# Side-chain replacements in a minibinder for a TetR/AcrR family regulator

A tyrosine, set among a methionine, a threonine and a phenylalanine, marked the largely helical binding site on this target, a TetR/AcrR family transcriptional regulator. The binder was a 63-residue minibinder that lay against the site mainly through its first helix. All structures and outcomes here were computed rather than measured, so every effect on binding should be read as a prediction.

Target sequence: MPQDTRDKVVNALIELAEQNPEKSYFTFSEIAKQAGLSRQAIYKKHFSNVEDIIQYIRQTIMTPFLPLYESYEEGNGENPFCFFAKHMIPTLYDHRKWMKVLYTTAIDPFWSDYLSTFFTQWVVQNLEIDSKKLGIPKEMATEIVVRWINSLIEIWIIKEDPMPAEDFAKLFLNVISTPMDQFITPHSES

Starting binder sequence: GKYKRRVKRKFLLFLLDLYQGILKLIKNGIESGDDSEEQVEKDKKEAALAKRLIKKTKRKLAQ

The two are predicted to dock like this:
Amino acid sequence: MPQDTRDKVVNALIELAEQNPEKSYFTFSEIAKQAGLSRQAIYKKHFSNVEDIIQYIRQTIMTPFLPLYESYEEGNGENPFCFFAKHMIPTLYDHRKWMKVLYTTAIDPFWSDYLSTFFTQWVVQNLEIDSKKLGIPKEMATEIVVRWINSLIEIWIIKEDPMPAEDFAKLFLNVISTPMDQFITPHSES
Amino acid sequence: GKYKRRVKRKFLLFLLDLYQGILKLIKNGIESGDDSEEQVEKDKKEAALAKRLIKKTKRKLAQ
Repeated sequence: MPQDTRDKVVNALIELAEQNPEKSYFTFSEIAKQAGLSRQAIYKKHFSNVEDIIQYIRQTIMTPFLPLYESYEEGNGENPFCFFAKHMIPTLYDHRKWMKVLYTTAIDPFWSDYLSTFFTQWVVQNLEIDSKKLGIPKEMATEIVVRWINSLIEIWIIKEDPMPAEDFAKLFLNVISTPMDQFITPHSES
Repeated sequence: GKYKRRVKRKFLLFLLDLYQGILKLIKNGIESGDDSEEQVEKDKKEAALAKRLIKKTKRKLAQ
């Protein structure tokens, strides 16, 4: 059963990466042993190399976002951050175990850039950033927004037990709507 | 402007890579012969959709 074999292979790689967070590559022999499969079962039918396994993980995480992206574009009219919190955050939560390993191990060092490509297009497509109010170029403002969102997601996902998506969605909306100078002050108080 | 076009091009390359990867996995699964005939027919439909999306994405990139 190809789906069961792929699940076993991905889970084996995830487990190996968790056990060896600094290791950037695992052989098919190591993955097969961890999965309880022959190398032939991995190699011939499902994955040609470890990079194919990483790409499968990325595809599995990202494919659910494509319908959500199109749904917003079709005239949702909803505040884009509310849309993100309501719909995209739960989708991220569903893949939290795989995403945690991608963030905290060396198995996919380009994961954050990969995710940022999607969010940058979403921001550019759907948001108007008043860069004159910020006093910076629009490209820079976009990068700041995308990095801020990514950082909030990463901090949430890498916790031992990430809070449920509903709770994080509320936290996310509060953080992005609260000016930093309302909760960051100098130590100069007596 | 130039920045918006650069972002769109990078995203189209992202989509192309995603669809091509999906198509590769579907084809490997069909060629394995391990799936039921019903699953194989569903996979063929998904492969056809992925092929159409690849063509559409390449057209936009050439654009």

Each trial made one or more replacements in the reference, meaning the best design up to that point, and was compared with it. The starting binder was the first reference.

## Trial 1: V7H/I22Q/L25D

The interface after V7H/I22Q/L25D was predicted to be far less stable, and the replacements were dropped. In the reference, binder V7 rested on target T120, Q121 and V124, binder I22 grazed target Q59 and T63, and binder L25 lay against target F47 and Y56. The variant could not be placed reliably. Putting a carboxylate beside aromatic rings was a likely cost, but all three replacements exchanged a hydrophobic side chain for a polar one, and none could be blamed alone.

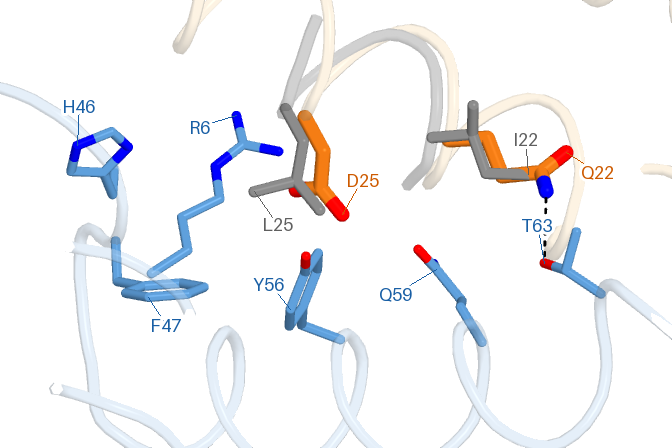
L25D and I22Q, with old side chains in gray, new ones in orange and target R6, H46, F47, Y56, Q59 and T63 in blue. Only one of the repeated predictions is pictured each time, with dashes for its possible hydrogen bonds; the description keeps to bonds found in a majority of the models.

## Trial 2: Y19F

With Y19F, the binder was predicted to hold the target about as tightly, so the reference stood. Binder Y19, in the first helix, leaned on target L66. Phenylalanine kept that contact and reached target Y69, while binder I22 settled against target T63. The hydroxyl therefore seemed dispensable, and the added packing brought no clear benefit.

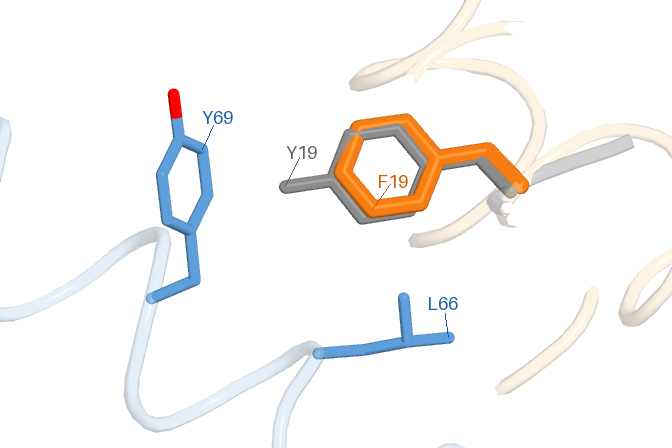
Y19F beside target L66 and Y69, with the old binder laid onto the new pose.

## Trial 3: K4F

Predicted affinity after K4F stood about level with that of the reference, and lysine was retained. Near the start of the first helix, binder K4 touched target V124. Phenylalanine touched both V124 and target K138, but binder V7 lost its contact with target Q121. The lysine's hydrocarbon stem may already have supplied the packing that was useful here.

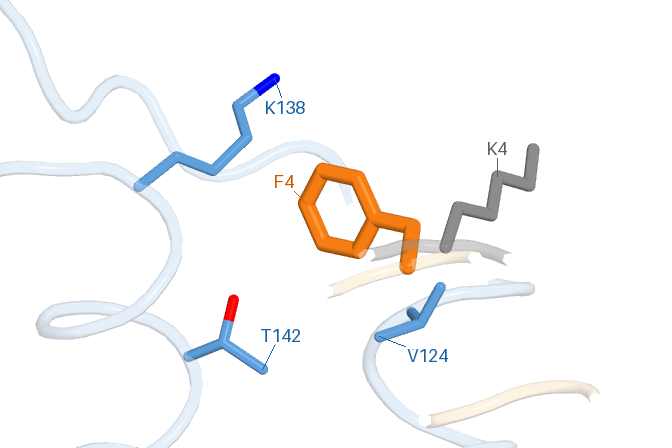
K4F with target V124, K138 and T142.

## Trial 4: Y3F/L13P/Q39E

The Y3F/L13P/Q39E variant roughly matched the reference in computed affinity and was not kept. Binder Y3 had rested on target E139 and T142, whereas F3 met K138 and E139. Binder positions 13, in the first helix, and 39, in the second, made no lasting target contact before or after.

The pose shifted. Binder K8 gained a hydrogen bond to target Q125, and binder F11 reached target T117 and T120, while binder V7 left target T120 and Q121 and binder K10 left target T117. Proline tends to distort helices and may have contributed to the shift, though it was not tested alone.

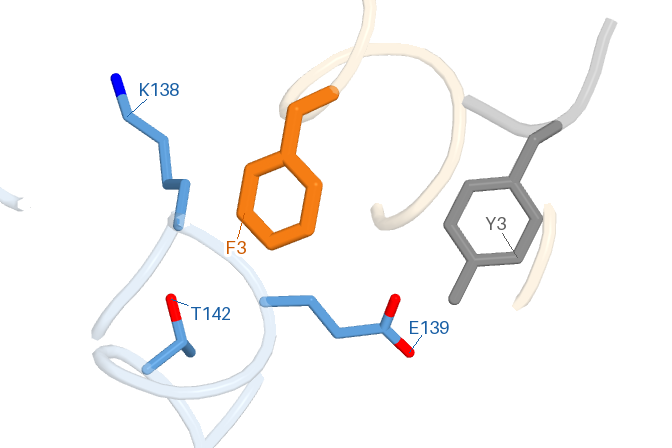
Y3F near target K138, E139 and T142, with the old binder laid onto the new pose.

## Trial 5: D35W

The D35W variant's modelled binding paralleled that of the reference, which stayed in place. Binder D35, in the loop after the first helix, had touched target P2, and tryptophan lay against target H46 instead. The large ring apparently traded one peripheral contact for another of similar worth.

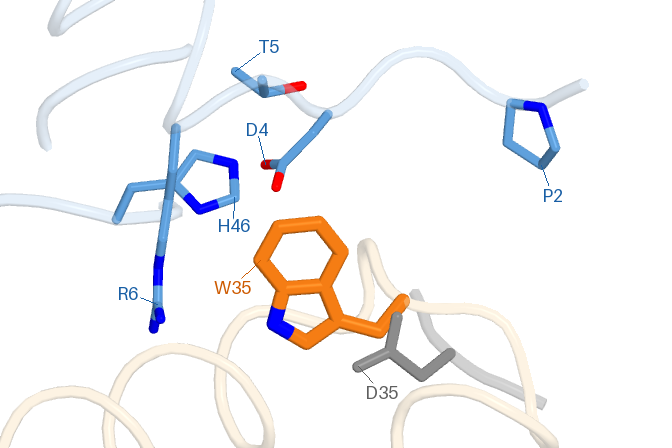
D35W with target P2, D4, T5, R6 and H46.

## Trial 6: L18R/G21L/G29S

The modelled interface after L18R/G21L/G29S was less stable, and the set was discarded. Along the first helix, binder L18 had packed against target Q59 and L66, while binder G21 and G29 only brushed target Q59 and K45, respectively. No dependable pose emerged for the variant. A charge near L66 or extra bulk where glycine had left room could each have hurt, but the trial did not separate these possibilities.

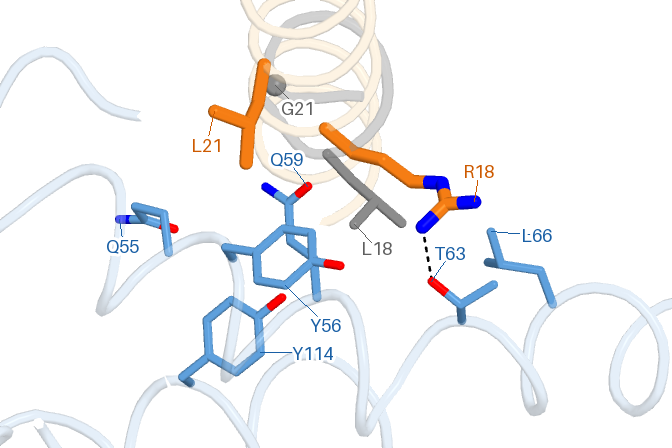
L18R and G21L with target Q55, Y56, Q59, T63, L66 and Y114.

## Trial 7: K8S

With K8S, the binder was predicted to bind less tightly, so lysine stayed. Binder K8, in the first helix, made only glancing contact with target Q121, and the variant's placement was uncertain, so the contacts did not explain the loss. One possibility was that serine, a poorer helix former, destabilized the binding helix.

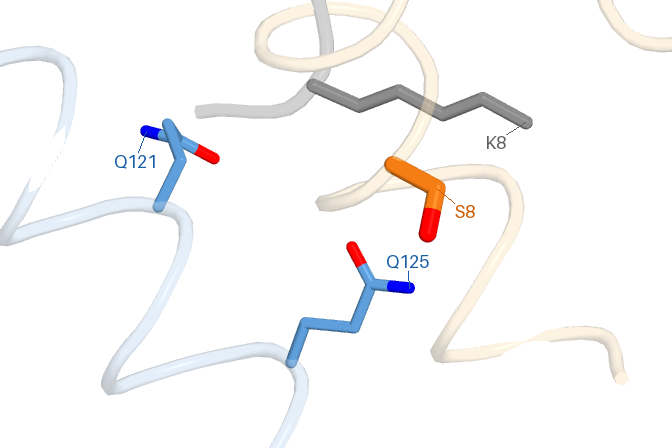
K8S near target Q121 and Q125.

## Trial 8: D17S

Computed affinity after D17S was about level with that of the reference, and the replacement was not adopted. Binder D17, midway along the first helix, formed a hydrogen bond with target Q55, whereas the shorter serine only skimmed Q55 and Q59. Packing against target L66 passed from binder L18 to L15. The hydrogen bond seemed to be worth little, as is common where water can compete for polar groups.

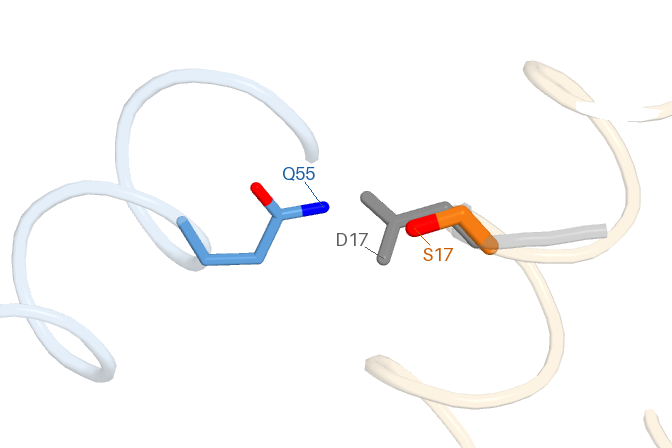
D17S beside target Q55.

## Trial 9: Y3K/R6N/L25V

For Y3K/R6N/L25V, predicted affinity decreased relative to the reference, which was kept. Binder Y3 had lain on target E139 and T142, binder R6 had formed a salt bridge with E139, and binder L25 had met target F47 and Y56. The variant gave no trustworthy structure of the complex. Asparagine lacks the charge for that salt bridge, lysine lacks a ring and valine has less reach than leucine, so any of them could have contributed.

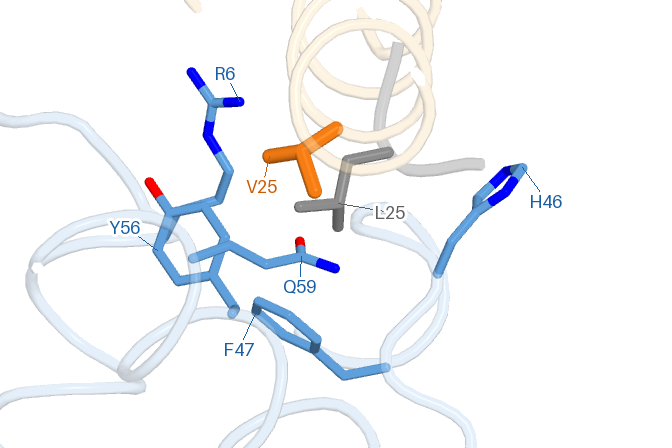
L25V with target R6, H46, F47, Y56 and Q59.

## Trial 10: Y3R

The Y3R variant underperformed the reference in predicted binding and was set aside. It removed the binder ring that had rested on target E139 and T142, and the new contacts could not be established. Although arginine could in principle pair with E139, the position seemed to prefer an aromatic side chain. That reading also fitted the earlier combinations containing phenylalanine and lysine.

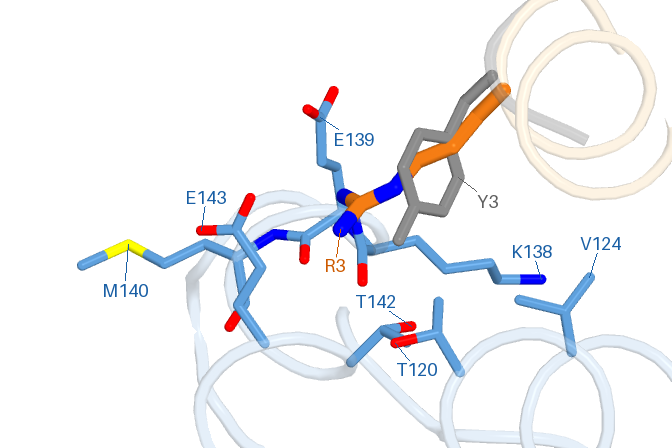
Y3R laid onto the earlier design's pose, near target T120, V124, K138, E139, M140, T142 and E143.

## Trial 11: F14W

The interface after F14W was predicted to be far more stable, and this variant became the reference. Binder F14, near the middle of the first helix, had sat against target M62, Y114 and T117. Tryptophan preserved those contacts, extended to target F118 and formed a hydrogen bond with the backbone of Y114. The indole probably suited this spot because it offered both a broader hydrophobic face and an NH donor, which phenylalanine lacks.

Elsewhere, binder L15 came to rest on target L66, the backbone of binder D17 gained a hydrogen bond to target Q55, and binder N28 gained one to the backbone of target H46. These changes suggested a better-seated helix.

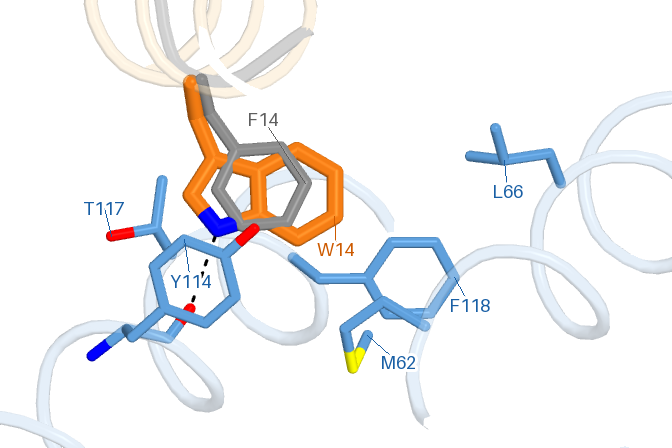
F14W among target M62, L66, Y114, T117 and F118.

## Trial 12: K4R/K10H/F11V

With K4R/K10H/F11V, the binder was expected to bind far less tightly than the new reference, and the set was rejected. Binder K4 had touched target V124, binder K10 target T117, and binder F11 target F118 and Q121. The variant's position on the target was unresolved. Shrinking F11, one helical turn from W14, may have left a gap beside F118, although the two lysine replacements could have shared the blame.

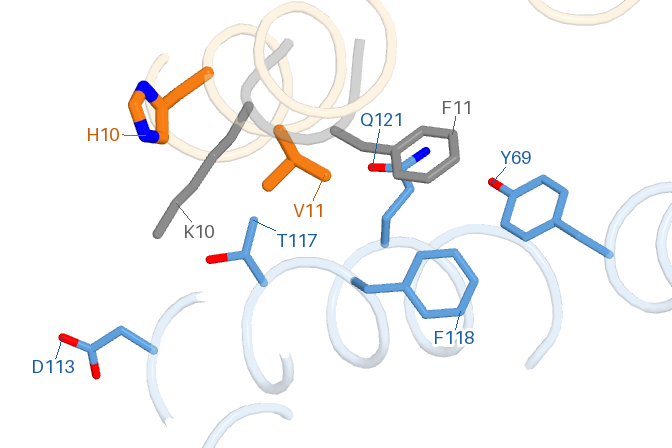
F11V and K10H with target Y69, D113, T117, F118 and Q121.

## Trial 13: L25F

Modelled affinity after L25F stood about level with that of the reference, so leucine remained. Both side chains lay against target F47 and Y56, and a backbone hydrogen bond to target R6 persisted. Phenylalanine also reached target D52, Q55 and Q59. New hydrogen bonds joined the backbone of binder I22 to target Q59 and binder K24 to target Q55, and the salt bridge to target K45 moved from binder D35 to D34. Leucine apparently covered the useful hydrophobic surface already, as the ring's added partners were all polar.

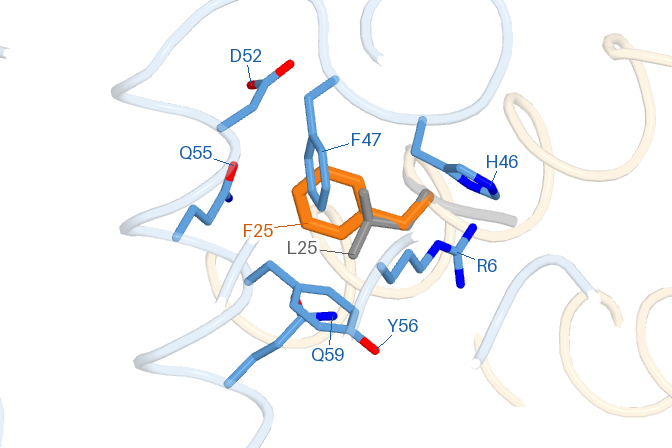
L25F with target R6, H46, F47, D52, Q55, Y56 and Q59.

## Trial 14: D17Q

The D17Q variant roughly matched the reference in predicted affinity and was not carried forward. Binder D17 had hydrogen-bonded to target Q55 through both side chain and backbone, but glutamine found no consistent partner. The salt bridge from binder D35 to target K45 also disappeared. Together with D17S, this suggested that position 17 contributed little.

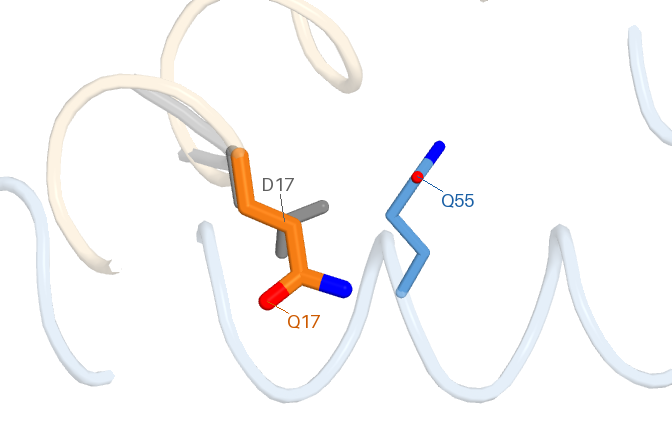
D17Q beside target Q55.

## Trial 15: V7Y

The V7Y variant's computed binding fell short of the reference, and valine was kept. Binder V7 had nestled among target T120, Q121 and V124, and tyrosine lost the Q121 contact. Binder Y3 gained packing against target V124 and K138 and a hydrogen bond to T142. However, the backbone bond from binder D17 to target Q55 and the salt bridge from binder D35 to target K45 were lost. The ring may have been too bulky to let the helix sit as before.

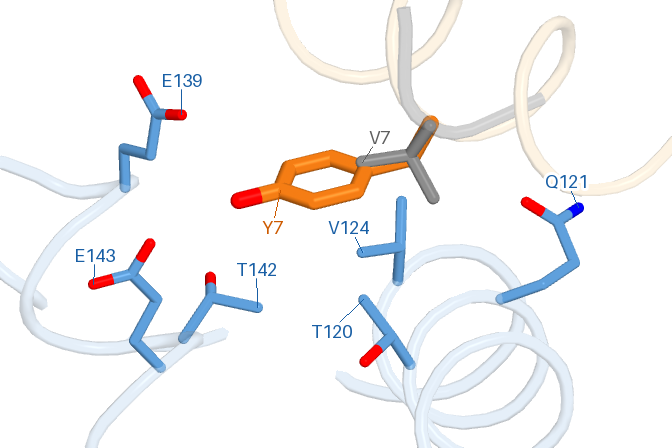
V7Y with target T120, Q121, V124, E139, T142 and E143.

## Trial 16: W14F/D17A/L18F

The computed interface after W14F/D17A/L18F was far less stable, leaving the reference unchanged. Binder F14 still touched target Y114, T117 and F118, but lost M62 and the hydrogen bond to the Y114 backbone. Binder A17 gave up the bonds to target Q55. Binder L18 had only light contacts in this reference, whereas F18 pressed against target Q59, T63, L66 and F118.

Binder Y3, K4 and F11 gained contacts with target V124, Q125 and T117, respectively, while binder V7, K10 and I22 lost theirs with target Q121, T117 and Q59. Removing the indole was a plausible cost, although this trial did not isolate it.

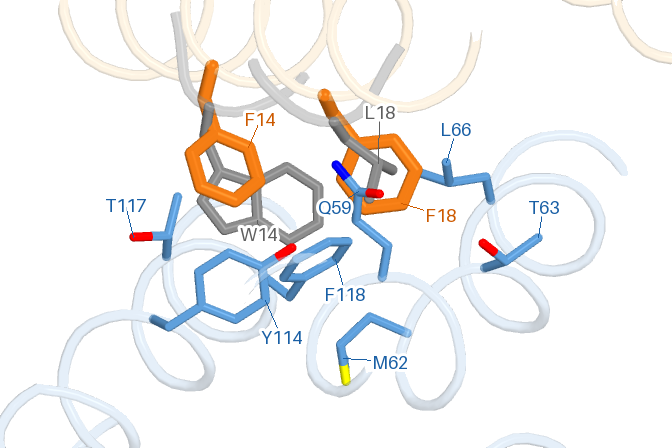
W14F and L18F with target Q59, M62, T63, L66, Y114, T117 and F118.

## Trial 17: K8Y/I26A/D35L

With K8Y/I26A/D35L, the binder was predicted to bind more tightly, and all three replacements joined W14 in a new reference. Binder Y8, like the lysine before it, only grazed target Q121, and binder position 26 had no persistent target contact in either form. In the loop, binder L35 exchanged the aspartate's salt bridge with target K45 for packing against target D4 and H46.

Binder F11 also reached target Y69, binder D34 hydrogen-bonded to target H46, and binder D43, in the second helix, formed a salt bridge with target R6. That arginine lost its bond to the backbone of binder L25. A better fit around the loop was a reasonable explanation, but no single replacement could be credited, and D35W had earlier reached H46 without benefit.

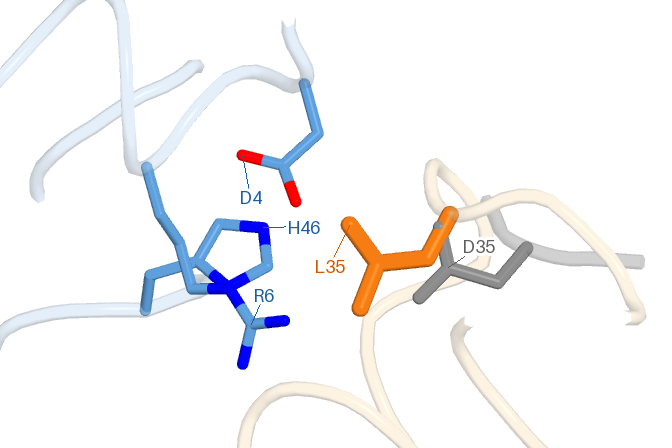
D35L near target D4, R6 and H46, with the old binder laid onto the new pose.

## Trial 18: W14F

Predicted affinity after W14F stood below that of the reference, so tryptophan was retained. Binder F14 kept target M62, Y114 and T117 but lost F118 and the hydrogen bond to the Y114 backbone, while binder L18 gained contact with target L66. This single reversal supported the value of the indole in a second sequence background.

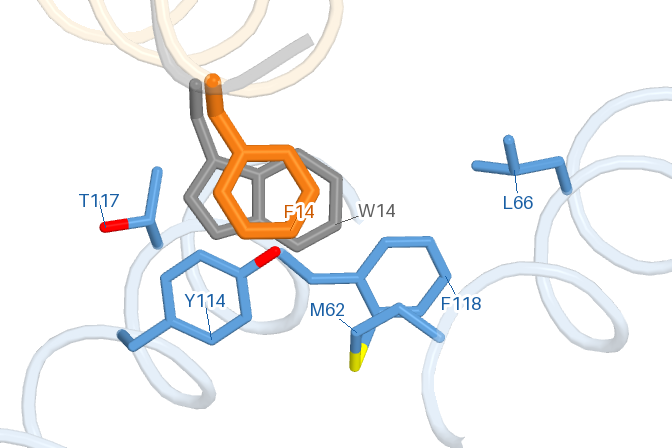
W14F among target M62, L66, Y114, T117 and F118.

## The design carrying K8Y/F14W/I26A/D35L

The best design overall came from trial 17. It was predicted to bind far better than the starting binder, and its interface was modelled with confidence.

Final binder sequence: GKYKRRVYRKFLLWLLDLYQGILKLAKNGIESGDLSEEQVEKDKKEAALAKRLIKKTKRKLAQ

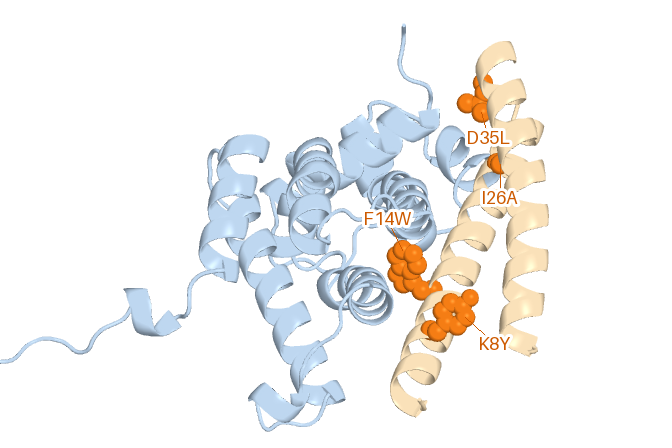
The whole final complex, with the target in pale blue, the binder in pale orange and the K8Y/F14W/I26A/D35L side chains as orange spheres.

## What the target wanted from a binder

The predictions favored a helix anchored by tryptophan at binder position 14, where it packed against target M62, Y114, T117 and F118 and bonded to the Y114 backbone. They also favored an aromatic ring at binder position 3, against target E139 and T142, and a compact hydrophobic residue at 7, among target T120, Q121 and V124. Leucine or phenylalanine at 25 suited target F47 and Y56. Binder F11, against target Y69, F118 and Q121, seemed worth keeping, as did the salt bridge from binder R6 to target E139, though both were changed only in combinations. Binder L35 was favored as part of a set with Y8 and A26.

Binder positions 4, 17 and 19 tolerated the single replacements tried, and extra contacts alone did not ensure higher predicted affinity. The predictions argued against arginine at 3, tyrosine at 7, serine at 8 and phenylalanine in place of tryptophan at 14. On the weaker evidence of combined replacements, they also argued against shrinking the side chains at 11 or 25 and against placing a charge at 18 or 25.